# A nanobody against glutathione S-transferase GST-6.0

The target is glutathione S-transferase GST-6.0 from Pseudomonadota: MTITLYHAPGACSIATYVSLLEAGADFDVELISLAKKEQTSDRYKALNPKQKVPYLVVDGKGLSENAAILTWIASTYPDANLLPKDTFERARAISHMNWFSSGMHPHITRHFRTAKFCEIESAHEDIKAKAKAMFFEQMALVEQELDGRTWFFDHNTACDAYFFWVYDRALREDFDLSEFRNCTAHYEAMKERPNVQKALAHTQ

The starting nanobody (VHH) is: EVQLVESGGGLVQAGGSLRLSCVASGITFGDEIQAWYRQPPGNERDWVATIQGGSTYYADSVKGRFTVSRDNAKNTLYLQMNSLEPEDTATYYCWDVKHKIWGQGTLVTVSS

Structure prediction before any mutation:
């Protein structure tokens, strides 16, 4: 089985990279530079018309969407315990990944890429303020859920790798996250993991 | 040995149609990614169309005019090119992602 991950440093594909490492998978990594706009190149569009990372190619078959890819990795490497084994708890883990992808990530994007959503410059500060406020509402829910816990579930899962990125991306947007002490503890615990350190070091 | 062989290129008037074929040998096409690229004279290869399973995707410049398809029983990838324009003049290549191989190319010339 030949696995290639298309990854961009700083992008949510870090969660995929960490999860492949935790799975003990044999895989190749192809870096896509977002700064050079390589995601819009003909080479990448031929593989992935959505022009986003992560993208996984397994034996010549492509799979997009972080939550779907993380679910595939967990199913392919069941001994790595990347998702809960109980059917309902597994669905709850998938629910969390969808929450991060549709309920948290887009608010950061609206703050980061405001001009993509609105050409009226005088509206940008209001859009940024609303995006940040909506993101903080979701962070407050995560903060409550992590109270008294190290991980979202009984052990480290793909959900933890995904939220690690959500938190990290918010820090790089200069959000003050000091009120979310449980989320900060989670982030720091993830940073101590060797596979997280390995994935973060791969920038070139 | 694994080979991809394109055919069906030639000279055609603007507004005309051509159907390109890419026959694989040494491998069997399945539901993997295959793509068509083209290289206009003096330019780099540009992506044209991709097929994966039942899904097809097209570059904006050819969308609505070109159709990619695959016949697995004949081990053949097709590119149906309609409403051809002089800007479609190029050497057309097929690409198989799993084996990372190119065909030799087939020349399409569209006269005005």
């Amino acid at each position: 089985m030949t696995i290639t991950l298309y990854h961009a440093p700083g992008a949510c594909s870090i969660a995929t990279y960490v999860s492949l490492l935790e799975a003990g998978a044999d895989f190749d990594v192809e870096l896509i530079s977002l700064a050079k706009k390589e995601q819009t190149s003909d080479r990448y569009k031929a593989l992935n018309p959505k022009q986003k990372v992560p993208y996984l190619v397994v034996d010549g078959k492509g799979l997009s969407e972080n939550a779907a890819i993380l679910t595939w990795i967990a199913s392919t490497y069941p001994d790595a315990n990347l998702l809960p084994k109980d059917t309902f708890e597994r669905a709850r883990a998938i629910s969390h990944m969808n929450w991060f992808s549709s309920g948290m990530h887009p608010h950061i994007t609206r703050h980061f890429r405001t001009a993509k959503f609105c050409e009226i410059e005088s509206a940008h500060e209001d859009i940024k303020a609303k995006a940040k406020a909506m993101f903080f509402e979701q962070m407050a829910l995560v903060e409550q859920e992590l109270d008294g816990r190290t991980w979202f579930f009984d052990h480290n899962t793909a959900c933890d790798a995904y939220f690690f990125w959500v938190y990290d991306r918010a820090l790089r947007e200069d959000f003050d996250l000091s009120e979310f002490r449980n989320c900060t503890a989670h982030y720091e615990a993830m940073k101590e993991r060797p596979n997280v350190q390995k994935a973060l070091a791969h920038t070139q | 040995e694994v080979q991809l062989v394109e055919s069906g290129g030639g000279l055609v008037q603007a507004g005309g149609s051509l159907r390109l074929s890419c026959v694989a040998s040494g491998i069997t096409f399945g539901d993997e990614i295959q793509a068509w690229y083209r290289q206009p004279p003096g330019n780099e290869r540009d992506w044209v169309a991709t097929i994966q399973g039942g899904s097809t995707y097209y570059a904006d410049s050819v969308k609505g005019r070109f159709t990619v398809s695959r016949d697995n029983a004949k081990n053949t990838l097709y590119l149906q090119m309609n409403s051809l324009e002089p800007e479609d003049t190029a050497t057309y290549y097929c690409w198989d992602v799993k084996h990372k191989i190119w065909g030799q190319g087939t020349l399409v010339t569209v006269s005005s």

The site has two neighbouring parts. A target helix presents Asp42, Lys45, Ala46 and Leu47, then runs into a loop at Pro49. Beside it lie strands carrying Tyr6, Tyr55, Val57, Lys61 and Gly62, with a turn at Asp59 and Gly60. The nanobody initially meets the helix with its framework and parts of CDR2 and CDR3, while CDR1 and CDR3 flank the turn.

Numbering is sequential along each chain and follows no antibody scheme. Each mutant is compared with the parent, meaning the best design so far. All structures and outcomes here are computed predictions, and none has been checked by experiment.

## CDR3 and the target's turn

With p.Lys98His, predicted binding is weaker. The binder's Lys98 rests against target Asp59 and Gly60, and histidine stays there while adding a hydrogen bond to the Asp59 backbone. Elsewhere, however, binder Asp31 loses its packing against target Lys61, as does binder Gln52 against target Gly62. Those losses may outweigh the new bond.

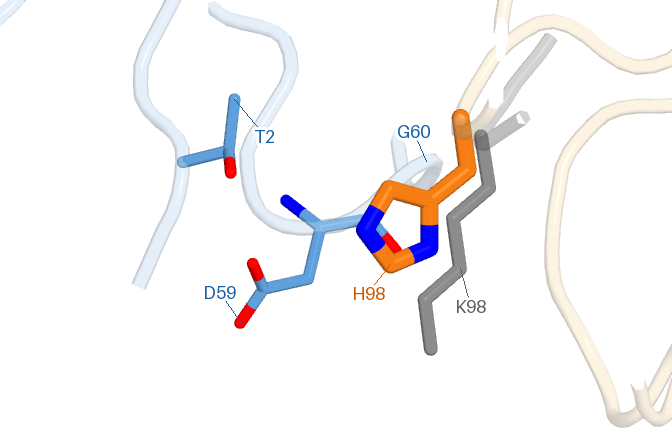
The p.Lys98His swap, with the old side chain in gray, the new one in orange, and target Thr2, Asp59 and Gly60 in blue. The close-ups each come from a single predicted structure, whose polar contacts are dashed; the text counts only contacts that most of the models share.

The mutant p.Asp31Glu + p.Val97Ser + p.Lys98Asn is a far poorer predicted binder. Binder Glu31 only grazes target Lys61, where aspartate packs, and Asn98 sits on the turn much as lysine does. Ser97 trades valine's contact with target Leu47 for a hydrogen bond to the Gly60 backbone. Uncovering a leucine is plausibly costly, but the swaps cannot be judged separately.

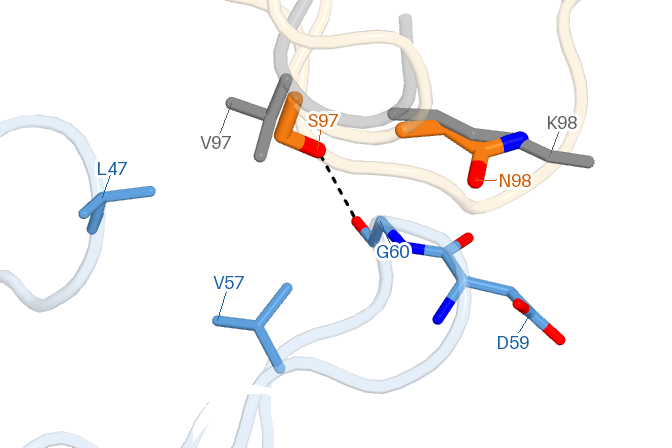
The p.Val97Ser and p.Lys98Asn swaps beside target Leu47, Val57, Asp59 and Gly60.

## CDR2 and CDR1 along the helix and strand edge

Predicted affinity decreases sharply with p.Thr50Ile. The binder's Thr50 hydrogen-bonds to the backbone of target Ala46, whereas the mutant cannot be placed reliably on the target. Isoleucine is branched like threonine but is larger and has no hydroxyl, so it probably crowds a backbone group that it cannot satisfy.

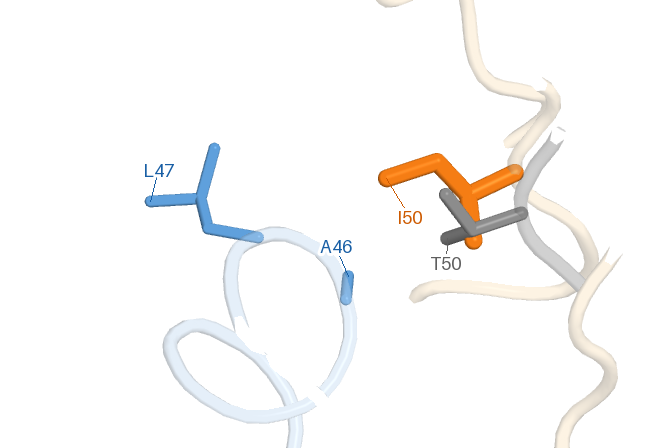
The p.Thr50Ile swap next to target Ala46 and Leu47.

In CDR1, p.Glu32Asn weakens predicted binding. Binder Glu32 lies against target Gly60 and Lys61; the shorter asparagine reaches only Gly60, and binder Asp31 also slips off Lys61. A long, acidic side chain may help hold this loop beside the positively charged lysine.

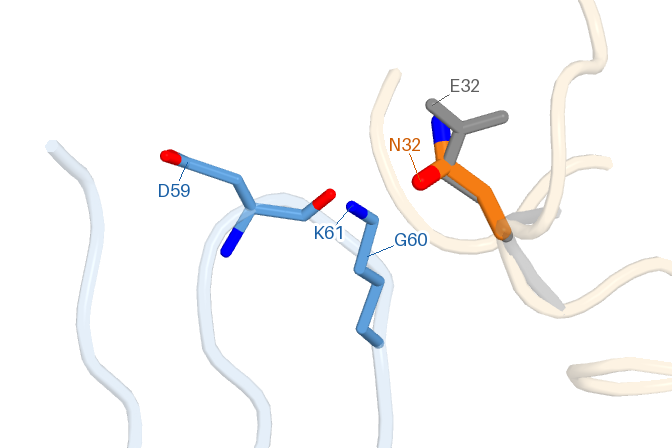
The p.Glu32Asn swap with target Asp59, Gly60 and Lys61.

The p.Gln52Arg mutant is a much poorer predicted binder. Binder Gln52 fits against target Gly62 and hydrogen-bonds to its backbone, but no dependable arrangement emerges with arginine. A long, charged group is presumably hard to accommodate so close to the strand.

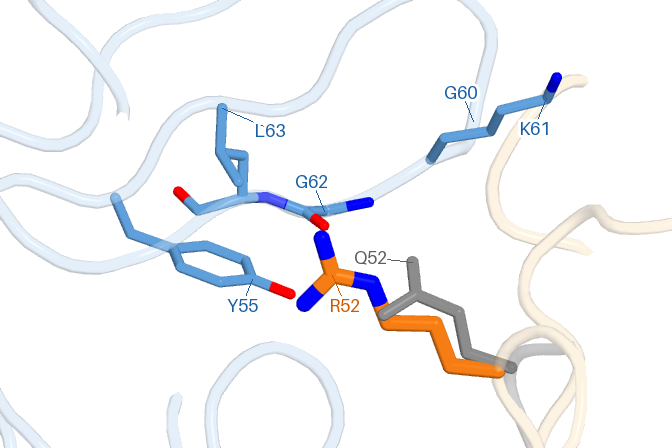
The p.Gln52Arg mutant laid onto the parent's pose, near target Tyr55 and Gly60 to Leu63.

With p.Tyr57Leu, predicted affinity decreases. Either side chain touches target Pro49, so the visible differences lie elsewhere: binder Thr50 gains packing against target Ala46, while binder Asp31 and Gln52 lose theirs against target Lys61 and Gly62, respectively. This suggests a small shift away from the strand. The starting design remains the parent.

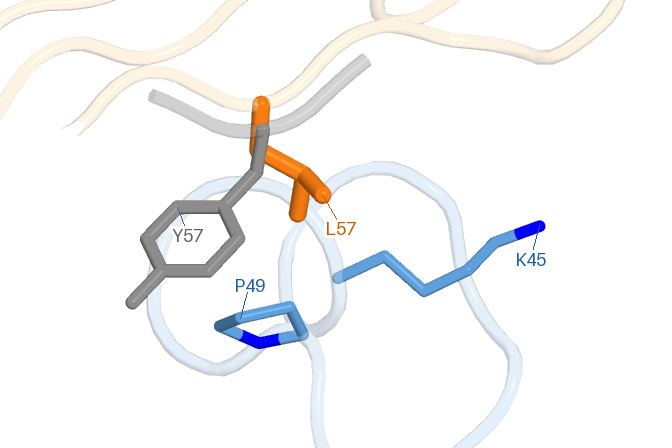
The p.Tyr57Leu swap beside target Lys45 and Pro49.

## The patch around target Leu47 and Val57

The p.Val97Tyr swap gives stronger predicted binding and is carried forward. The binder's valine touches only target Leu47, whereas tyrosine spreads over Leu47, Val57 and Tyr6 and hydrogen-bonds to Tyr6. Binder Ile33 now also packs against target Leu47 and Val57, and binder Gln52 bonds to the Leu47 backbone. Fuller cover of this hydrophobic patch is a likely source of the gain.

The framework adjusts too. Binder Tyr37 leaves target Ala46, and binder Trp47 loses its backbone hydrogen bond to target Asp42. In exchange, binder Asp46 no longer sits close to that same aspartate, which may ease charge repulsion.

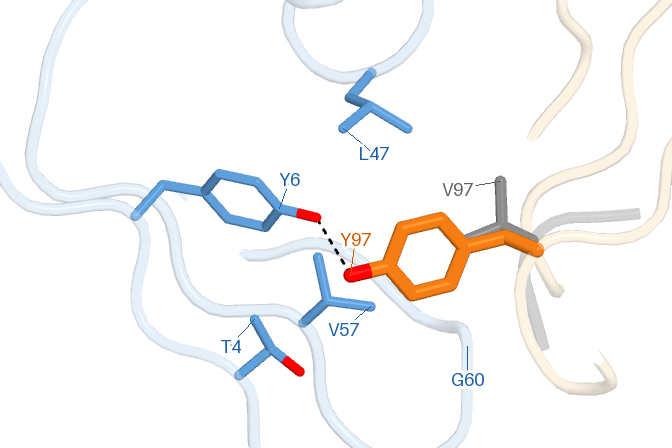
The p.Val97Tyr swap among target Thr4, Tyr6, Leu47, Val57 and Gly60.

On this new parent, p.Ile33His makes predicted binding far weaker. Binder Ile33 covers target Leu47 and Val57 while its backbone bonds to that of target Gly60. The histidine mutant has no trustworthy placement, perhaps because a flat, polar ring fits poorly between aliphatic side chains.

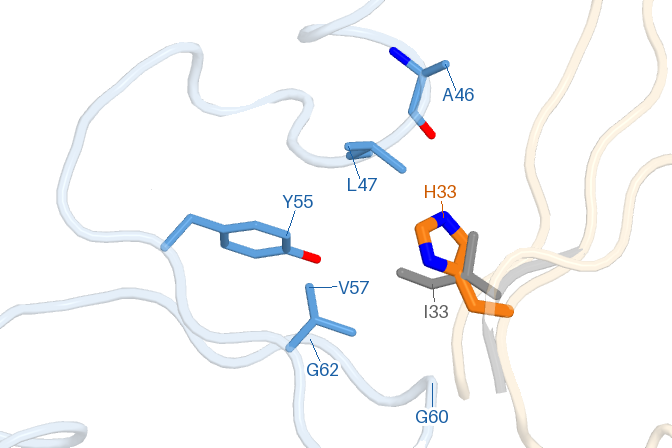
The p.Ile33His mutant laid onto the parent's pose, with target residues including Leu47, Val57 and Gly60.

Tried again with Tyr97 in place, p.Tyr57Leu yields a poorer predicted binder. In this parent, binder Tyr57 lies across target Ala46, Leu47 and Pro49 and hydrogen-bonds to the Leu47 backbone. Leucine keeps only the Pro49 contact, and binder Gln52 also loses its bond to Leu47. Leucine seems to offer too little reach and polarity for the end of the helix.

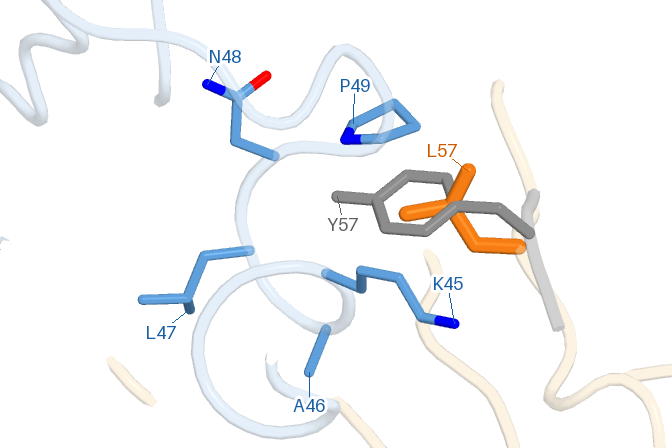
The p.Tyr57Leu swap along target Lys45 to Pro49.

For p.Gln52Val + p.Tyr97Gly + p.Lys98Tyr, predicted affinity decreases steeply. In the parent, Gln52 bonds to target Tyr55 and the backbones of Leu47 and Gly62, Tyr97 covers the hydrophobic patch, and Lys98 rests on the turn. The mutant's position is uncertain. Valine cannot make side-chain hydrogen bonds and glycine covers almost nothing, so both are suspects, though no single swap can be blamed.

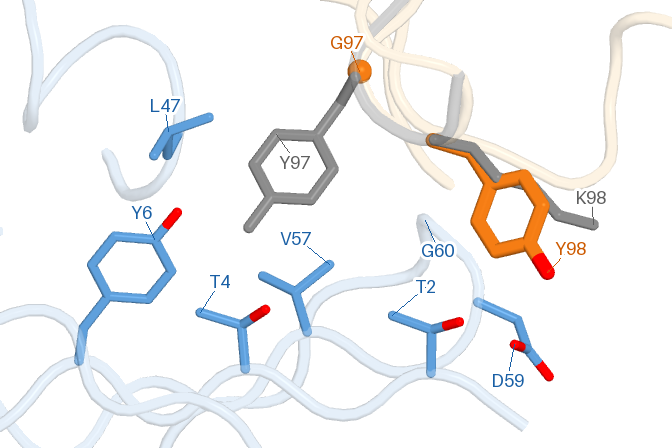
The p.Tyr97Gly and p.Lys98Tyr swaps laid onto the parent's pose, with target residues including Tyr6, Leu47, Val57 and Asp59.

The p.Ile33Val swap leaves predicted binding much weaker. Valine is just one carbon smaller, yet the parent's contacts with target Leu47, Val57 and Gly60 give way to a complex that cannot be modelled reliably. Taken with the histidine result, this suggests that binder position 33 needs a particular shape and reach as well as hydrophobicity.

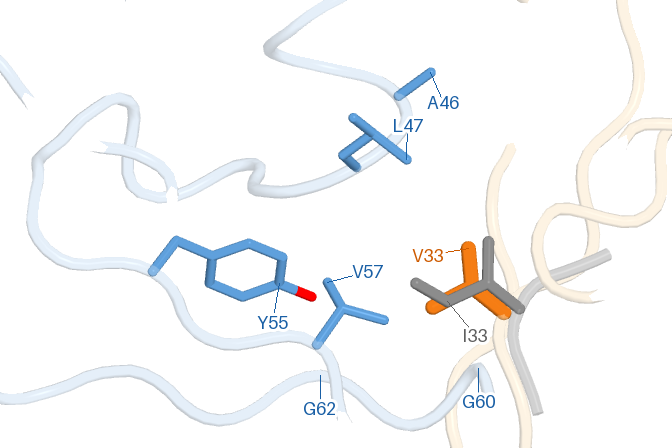
The p.Ile33Val swap with target residues including Leu47, Tyr55, Val57 and Gly60.

## The helix face and its surroundings

With p.Ala35Ile, predicted affinity increases, and this mutant becomes the parent. Binder Ala35 has no consistent contact with the target, while isoleucine just brushes target Ala46 and Leu47. Binder Tyr57 meanwhile loses its packing against Ala46, and binder Trp95 against Leu47. The larger side chain may fill a gap, but the contacts do not really explain the gain.

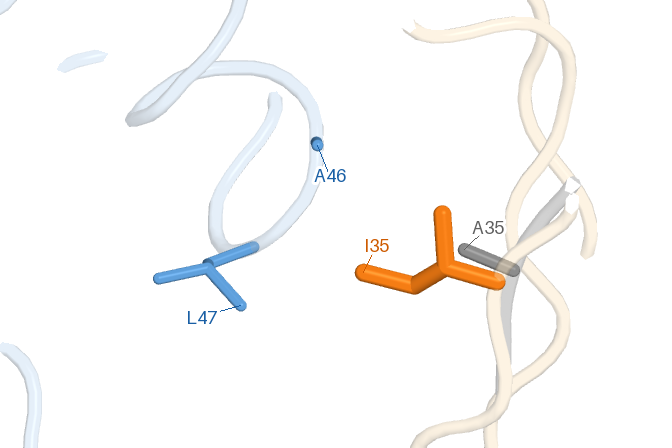
The p.Ala35Ile swap facing target Ala46 and Leu47.

The combination p.Asp31Gln + p.Tyr57Asn + p.Tyr97Leu leaves predicted binding essentially unchanged and is not kept. Binder Gln31 has only glancing contact with target Lys61, and Asn57 keeps the contact with target Pro49. Leu97 touches target Leu47 and Gly60 but gives up Tyr6 and Val57. Binder Ile33 also loses target Val57, and binder Gln52 its bond to target Tyr55.

It is unclear why these losses cost so little. The swaps may offset one another, but in this combination neither binder tyrosine appears indispensable.

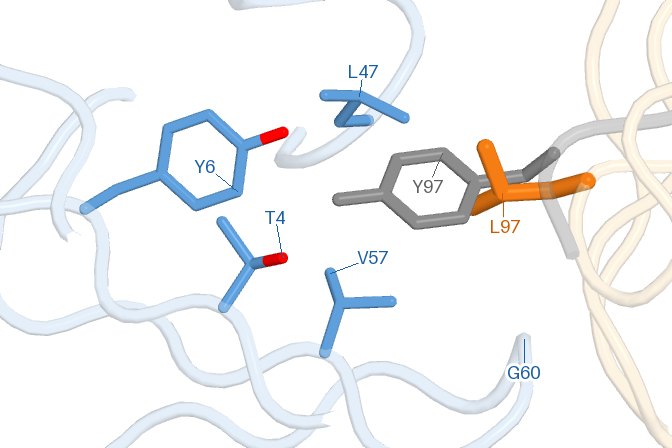
The p.Tyr97Leu swap among target Thr4, Tyr6, Leu47, Val57 and Gly60.

## The target backbone at Ala46 and around the turn

The mutant p.Thr50Ser + p.Gln52Asn + p.Lys98His is a better predicted binder, and all three swaps pass into the parent. Binder Ser50 preserves the bond to the target's Ala46 backbone. Asn52 keeps the bonds to target Tyr55 and the Gly62 backbone and also packs against Gly62. His98 stays on the turn and adds a bond to the target's Asp59 backbone, while binder Tyr57 regains target Ala46.

Shorter polar side chains may let CDR2 settle closer without sacrificing hydrogen bonds. The credit belongs to the set, however, especially as p.Lys98His alone weakens predicted binding in the starting design.

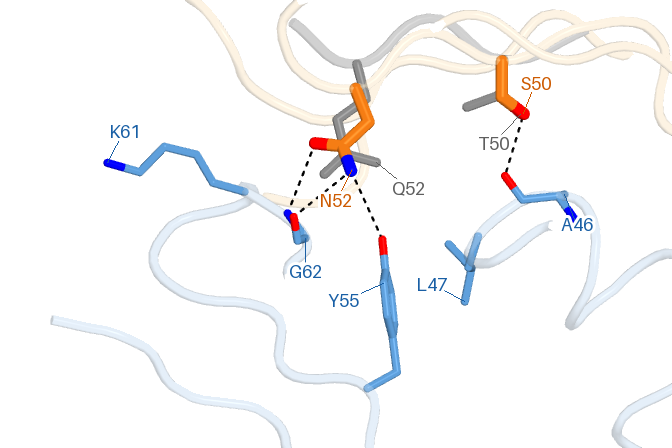
The p.Thr50Ser and p.Gln52Asn swaps with target Ala46, Leu47, Tyr55, Lys61 and Gly62.

Predicted binding is far weaker with p.Ile33Pro. The parent's Ile33 touches target Val57 and pairs backbone to backbone with target Gly60, while the mutant finds no convincing position. Proline lacks an amide hydrogen and restricts the chain, so it could disrupt both the pairing and the packing.

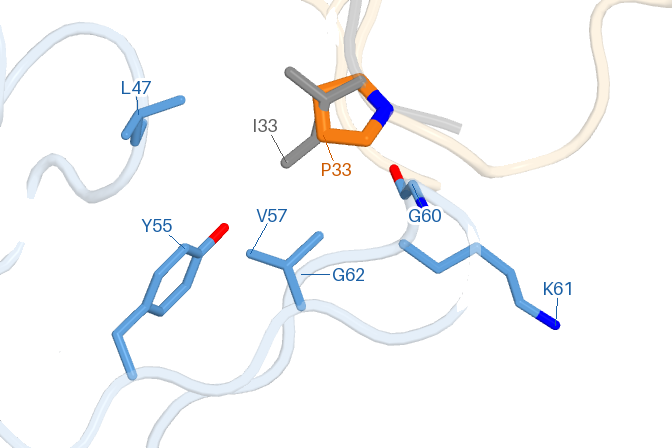
The p.Ile33Pro mutant laid onto the parent's pose, with target residues including Leu47, Val57 and Gly60.

## The whole interface

The best design carries p.Ala35Ile + p.Thr50Ser + p.Gln52Asn + p.Val97Tyr + p.Lys98His, and its predicted binding is far stronger than that of the starting nanobody.

Its sequence is: EVQLVESGGGLVQAGGSLRLSCVASGITFGDEIQIWYRQPPGNERDWVASINGGSTYYADSVKGRFTVSRDNAKNTLYLQMNSLEPEDTATYYCWDYHHKIWGQGTLVTVSS

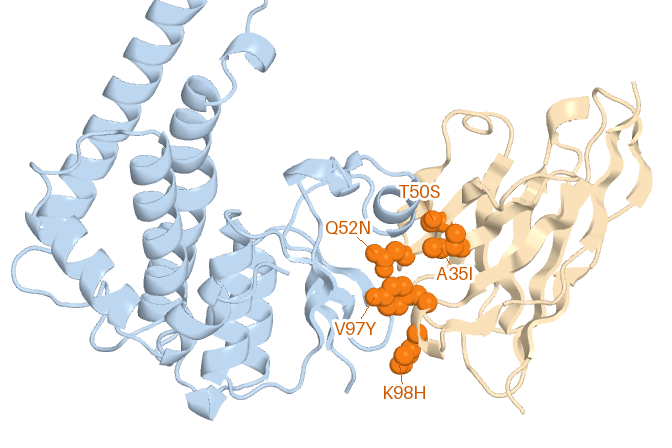
The final complex, with the target in pale blue, the binder in pale orange, and side chains that differ from the start as orange spheres.

The predictions favor a binder that covers the target's hydrophobic surface at Ala46, Leu47 and Val57. That calls for isoleucine at binder position 33, whose backbone also pairs with target Gly60, and isoleucine rather than alanine at 35. Position 97 suits a large, mostly hydrophobic side chain: tyrosine also reaches target Tyr6, although leucine is tolerated in one combination. Binder Trp47 and Tyr57 extend the cover along the helix to target Pro49.

Around that surface, the predictions favor compact polar groups that meet the target's exposed backbone. Binder Ser50, Asn52 and His98, favored as a set, bond to target Ala46, Gly62 and Asp59, respectively, while the binder's acidic Asp31 and Glu32 lie by target Lys61 and Gly60. The swaps to avoid, by the same predictions, are histidine, valine or proline at binder position 33, isoleucine at 50, arginine at 52, leucine at 57 and asparagine at 32, and probably a very small residue at 97.